# Mutations in a minibinder against fimbrial protein Z

The target is fimbrial protein Z, a LuxR/UhpA family transcriptional regulator from Pectobacteriaceae, possibly represented here by one domain.

Target sequence: MLSIKPVNRFTLQQGKKKCIFIIDGSSEGFEEYHESIRTHFYNMASSFIIINNSPNHPPVCIDEKTVLISKSAHINSFYKLLDVVHHHDRRLFSPVRLSKSEYAVFQYWSAGYSAETIADLIGLNKKSVLNSKSRLLNKYGVQDKNSLLLIAKIIFKDSVIEEFDSLPKPATDINISHSLI

Starting binder, 64 residues: MPFNVFPPDDDKDSIVFVFAAPPRGAEEFLEFYLRLGDRSAERSPGFNVLVQQDGKEPYERNAR

The two are predicted to dock like this:
Amino acid sequence: MLSIKPVNRFTLQQGKKKCIFIIDGSSEGFEEYHESIRTHFYNMASSFIIINNSPNHPPVCIDEKTVLISKSAHINSFYKLLDVVHHHDRRLFSPVRLSKSEYAVFQYWSAGYSAETIADLIGLNKKSVLNSKSRLLNKYGVQDKNSLLLIAKIIFKDSVIEEFDSLPKPATDINISHSLI
Amino acid sequence: MPFNVFPPDDDKDSIVFVFAAPPRGAEEFLEFYLRLGDRSAERSPGFNVLVQQDGKEPYERNAR
């Protein structure tokens, strides 16, 4: 029998009890749900496991409590992840570390800025910005753009919203195919 | 939208599944995650397994 028990969201028990949150990263409203859960339950949460609707990839440690796992992963990979999370094995939870420039490129790219505009904004050349995208895929071990966009939603939620409203729109059509060399 | 996770008043840890899909449109998806949660509870019987659907009260899923 299933039971439902309403509780005031500010009367949560402190101390020894932990929660593992398993969140569907493809759900509409994911950003709101994830942020709300972090805001209200961070101290109770041992981990947040985000399910990525993507081709298979190794589990990705986003931060000290957040792991991304492919929905296409074998079920045994999920059970292994739960064991690791339950025992707080630090060797498996080394978050992906980004350099300052990688972080900035990722943030602007996820907000829809062109490589040329990003290069101008952060003082890199355009080639370095383009190469940063490939490095981001490799560092996170993911194969596709949508996986990076989900990771960006996890990392930059508040900053992306604020900076998007504050920044000028990227220049488009700066150039056409005639810029062939 | 309000978030409605309700951890039980016991000393067990919880595994909480969160998804936004409507119940009918997500029945196979929900059943997959509930079965995964049931298998996790059987493997680690110290967990309560909770399911949070968008717009609904959370509910417990207990192993048999």

The modelled site includes the target's strands around I4–V7 and K18–D24, a helical stretch bearing Y33 and I37, and a largely hydrophobic helical face bearing I75, F78, Y79 and L82. All structures and outcomes come from prediction, not experiment. Each mutant is made from and compared with the reference, the best design so far. Mutations always name binder residues.

## 1. I15Q

Problem: The starting design has no reliable pose, so the contacts of I15, in its second strand, are unknown. How does glutamine fare?

Solution: Predicted affinity is lower, and I15 stays. The mutant's pose is also uncertain. Losing a branched, strand-favoring side chain may be the cost.

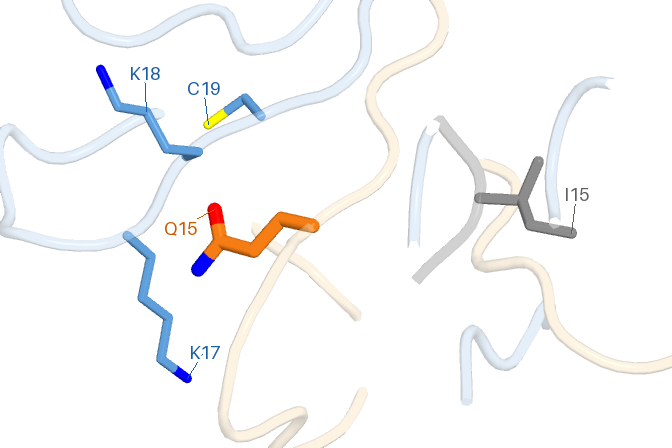
I15Q near target K17, K18 and C19, with the old binder overlaid on the new pose, the old side chain gray, the new orange and target residues blue. Throughout, dashed lines are the polar contacts of just the one model drawn; the text counts only contacts that most of the models share.

## 2. R61M

Problem: Binder R61 lies in a loop, with no known partners. What does uncharged methionine do here?

Solution: The prediction is essentially unchanged, and R61 stays. Neither design is placed reliably, so contacts offer no explanation.

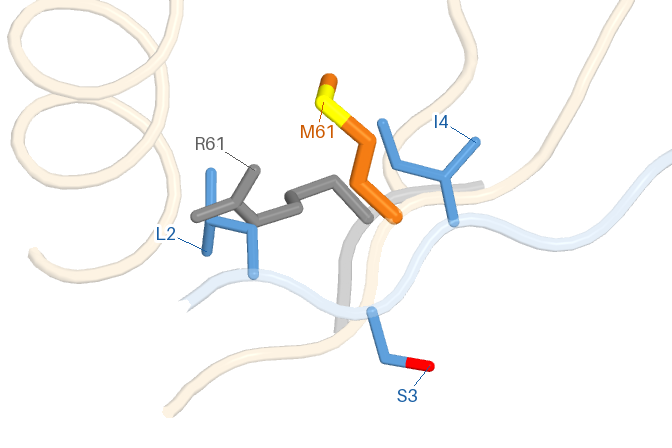
R61M with target L2, S3 and I4.

## 3. F17Y

Problem: Binder F17 sits in the second strand, its contacts undetermined. What follows from adding a hydroxyl?

Solution: The mutant is inferior by the score and is set aside. Its pose is unresolved, though the position may prefer a nonpolar ring.

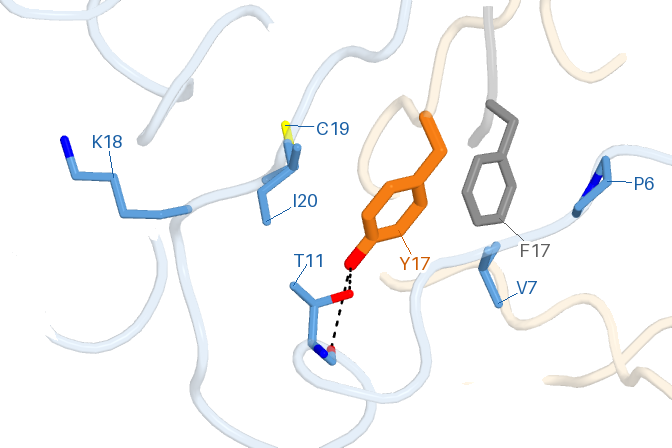
F17Y in overlay, with target P6, V7, C19 and I20.

## 4. V18L/L36K

Problem: Binder V18 is in the second strand and L36 in the helix, neither with established contacts. How do leucine and lysine fare together?

Solution: The pair is expected to hurt and is not kept. No dependable contacts emerge, and this mutant alone cannot apportion the blame.

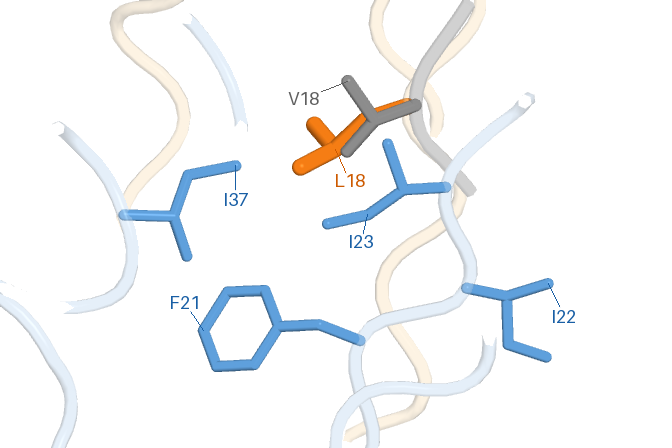
V18L with target F21, I22, I23 and I37.

## 5. D9E/F29G

Problem: Binder loop residue D9 lengthens while helical F29 loses its side chain. Their partners are unknown. What is the effect?

Solution: The mutant comes out behind in the prediction and is dropped. Its placement is uncertain. Glycine may destabilize the helix, but neither mutation is tested alone.

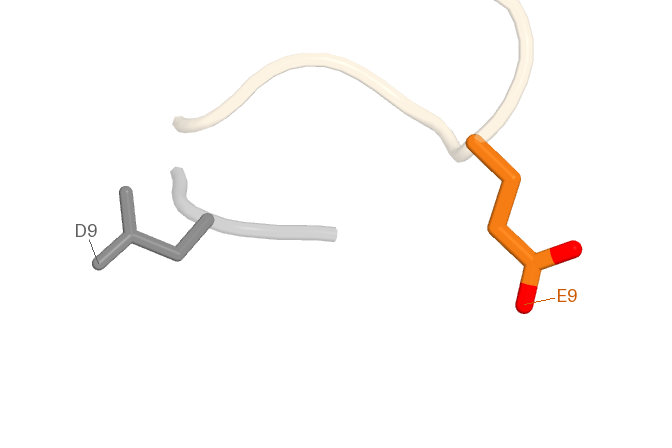
D9E in overlay, with no target residue near enough to draw.

## 6. F19Y/R43E

Problem: Binder F19, in the second strand, gains a hydroxyl, and helical R43 reverses charge. Neither has assignable contacts. How does the mutant compare?

Solution: It is about level by the score, so the reference stands. Without a trustworthy pose, two harmless changes cannot be told from two that cancel.

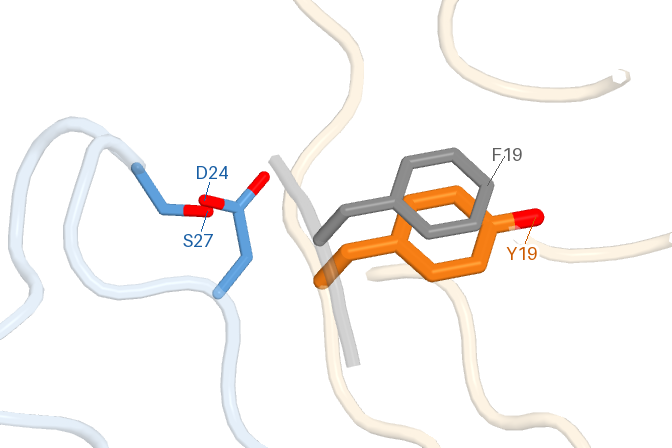
F19Y with target D24 and S27.

## 7. F6V

Problem: Binder F6 lies in the first strand, with undefined contacts. What does the smaller valine do?

Solution: Predicted affinity is about the same, and F6 stays. The mutant has a defined pose, with V6 against target R9 and F10, but this brings no clear advantage.

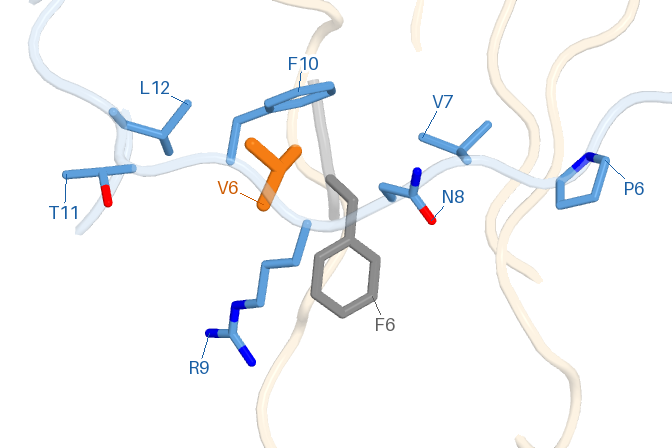
F6V with target residues P6 through L12, including R9 and F10.

## 8. R39L

Problem: Binder R39 is helical, and its partners are unresolved. How does hydrophobic leucine compare?

Solution: The mutation is predicted to impair binding and is discarded. Arginine's reach or hydrogen bonding may matter, but there is no reliable pose to check.

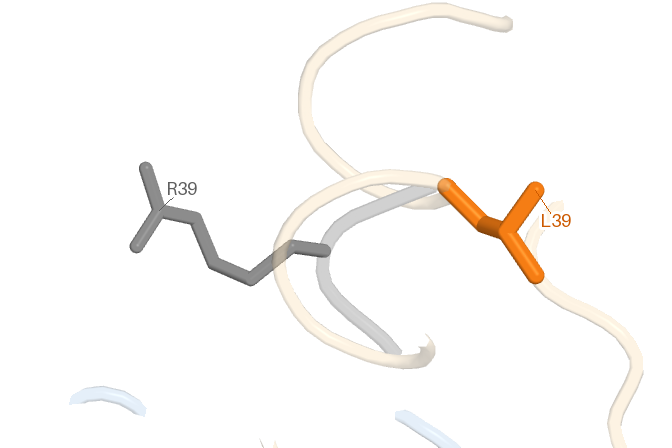
R39L in overlay, with no target residue within drawing range.

## 9. F17P/Y59K

Problem: Binder F17, in the second strand, becomes proline, and loop residue Y59 becomes lysine. Neither has known contacts. What happens?

Solution: Predicted affinity is lower, and both mutations are dropped. The pose remains uncertain. Proline lacks a backbone NH and may disrupt the strand, although Y59K could also contribute.

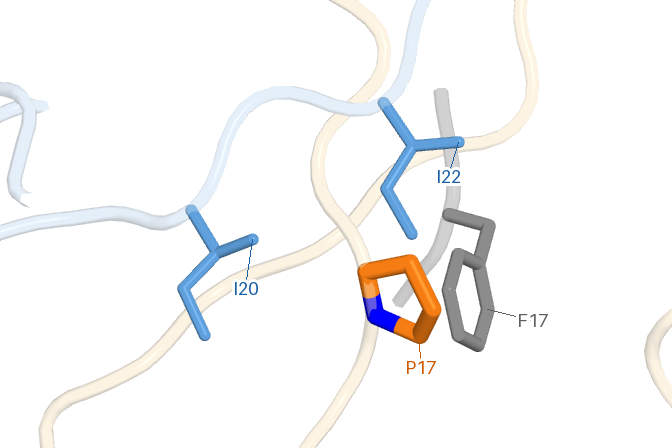
F17P in overlay, with target I20 and I22.

## 10. K12E/E60T

Problem: Binder K12 and E60 occupy loops, with undetermined partners. What comes of reversing one charge and removing the other?

Solution: The mutant is inferior by the score, leaving the reference in place. No reliable contacts explain the loss.

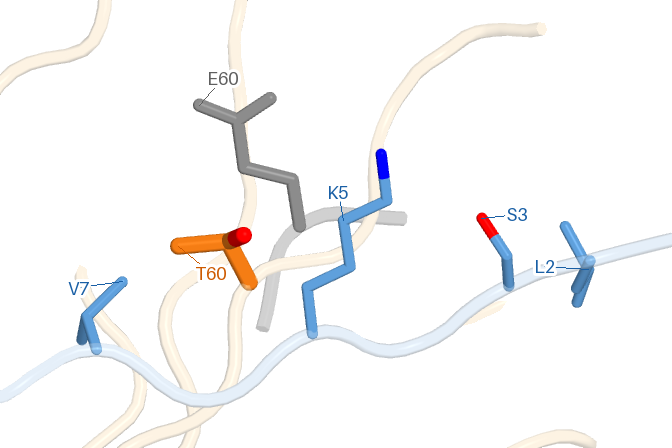
E60T with target L2, S3, K5 and V7.

## 11. S44F

Problem: Binder S44 sits in the loop just after the helix, with no established contacts. How does phenylalanine fare?

Solution: Predicted affinity is far higher, and this mutant becomes the reference. The pose is now well defined, with F44 against target L82 and D83. The ring probably covers nonpolar surface that serine cannot, anchoring the end of the binder's helix.

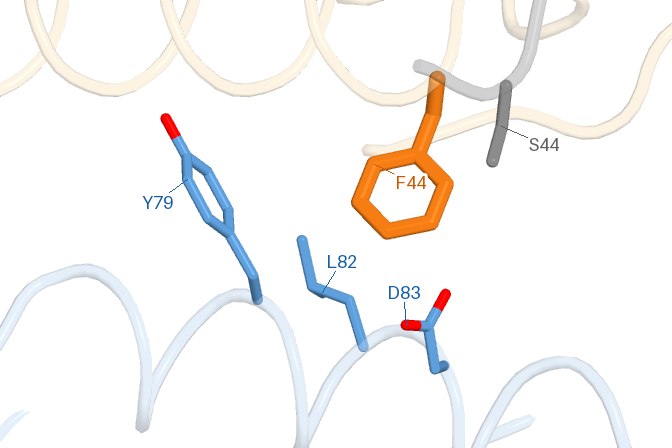
S44F with target Y79, L82 and D83.

## 12. L36K

Problem: Binder L36, in the helix, rests against target F78. What does lysine do on its own?

Solution: The mutant comes out far behind in the prediction, so L36 stays. K36 finds no stable partner, and the pose shifts. Binder F17 loses target F78, and binder Y33 loses its hydrogen bond to target D24. New contacts, such as binder F32 with target I75, do not compensate. A charge is probably costly on this hydrophobic face, which may also explain mutant 4.

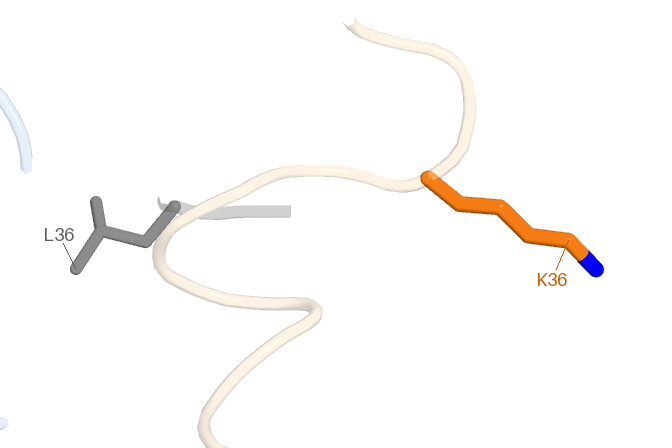
L36K in overlay, with no target residue close enough to show.

## 13. V18L

Problem: Binder V18 forms backbone hydrogen bonds with target I22 and D24 and contacts target I37. What does leucine do on its own?

Solution: It is expected to help, and it joins S44F in the reference. L18 keeps those interactions and also reaches target F21. As the pose shifts, binder S14 gains target C19 while binder I15 loses target I22. The longer side chain may fill the hydrophobic space beside the paired strands more fully.

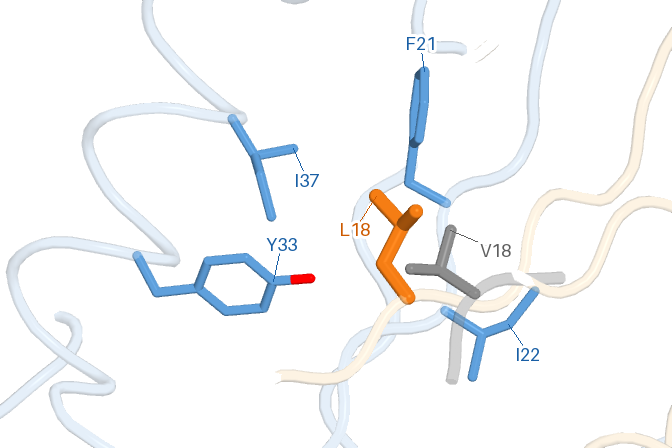
V18L with target F21, I22, Y33 and I37.

## 14. F47Y

Problem: Binder loop residue F47 lies against target H86. What does a hydroxyl change?

Solution: The prediction stays about level, and F47 is retained. Y47 keeps the contact and adds a hydrogen bond to target H86, perhaps merely replacing one with water. Elsewhere, binder I15 and V16 gain packing, while losses include binder L18's contact with target F21 and binder F19's bond to target Y33. These changes may offset each other.

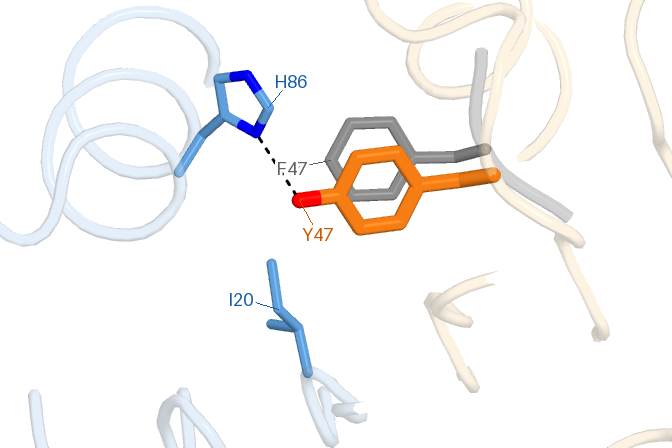
F47Y with target I20 and H86.

## 15. F19V

Problem: Binder F19, in the second strand, hydrogen bonds through its backbone to target Y33. How does valine compare?

Solution: It is predicted to impair binding, so F19 stays. V19 has no persistent target contact. Binder L18 loses its backbone bond to target D24, and binder F29 loses its packing there, despite gains elsewhere. The ring may support the local structure, consistent with tyrosine's apparent tolerance in mutant 6.

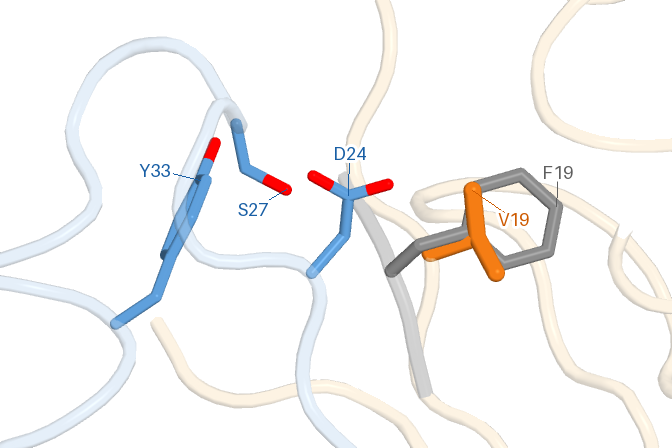
F19V with target D24, S27 and Y33.

## 16. P7L/S40V

Problem: Binder P7, in the first strand, only grazes target Q13, and the binder's helical S40 makes marginal contact with target F78 and L82. How do leucine and valine fare together?

Solution: The mutant is superior by the score and becomes the reference. L7 pairs its backbone with target K5 and nestles against target V7, C19 and M44. V40 settles onto target F78 and L82. The pose shifts, and among other changes binder F6 gains target I4 while binder D10 loses its salt bridge to target K17.

Leucine supplies the backbone NH that proline lacks, and valine offers nonpolar surface to a nonpolar patch. Either or both could account for the gain.

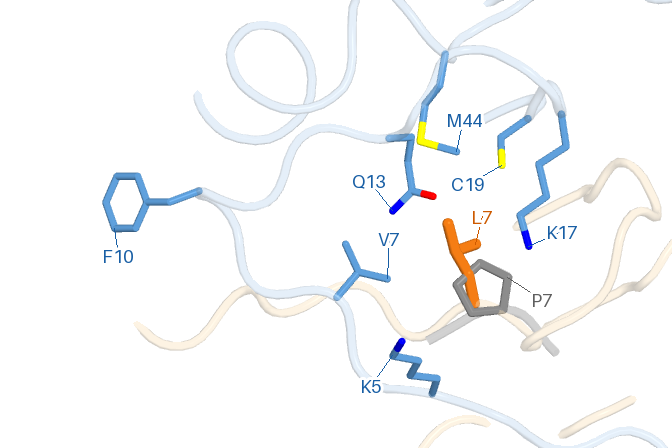
P7L with target K5, V7, Q13, C19 and M44.

## The overall best design

The best design carries P7L/V18L/S40V/S44F. It comes out far ahead of the start in the prediction, with a confidently modelled interface.

Final sequence: MPFNVFLPDDDKDSIVFLFAAPPRGAEEFLEFYLRLGDRVAERFPGFNVLVQQDGKEPYERNAR

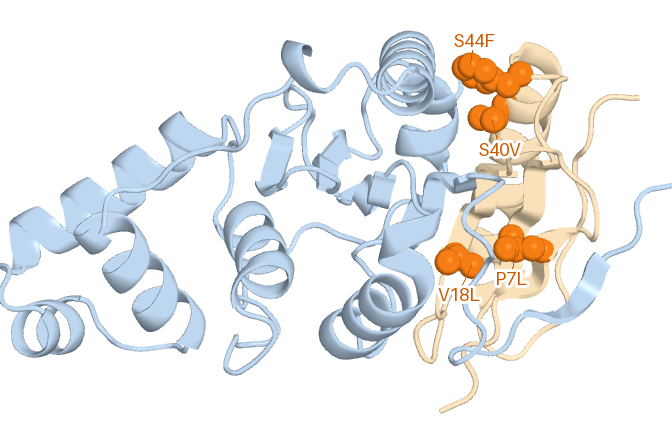
The final complex, with the target pale blue, the binder pale orange and side chains that differ from the start as orange spheres.

## What this target wants

The predictions favor hydrophobic coverage of the target's helical face at I75, F78, Y79 and L82. The strongest evidence supports an aromatic ring at binder position 44 and leucine at 36. Binder F17 and V40 also meet this face, although V40 is tested only alongside L7. At its edge, binder R39 hydrogen bonds to the backbone of target L180.

They also favor strand pairing. Binder S14, V16 and L18 pair along target K18–D24, with leucine preferred to valine at binder position 18. Binder V5 and L7 pair with target V7 and K5, respectively, and add nonpolar packing.

The modelled results argue against lysine at binder position 36, glutamine at 15, tyrosine at 17, valine at 19 and leucine at 39. Proline in the pairing strands also looks unfavorable, though only double mutants support this. An extra hydrogen bond to target H86 brings no clear predicted benefit.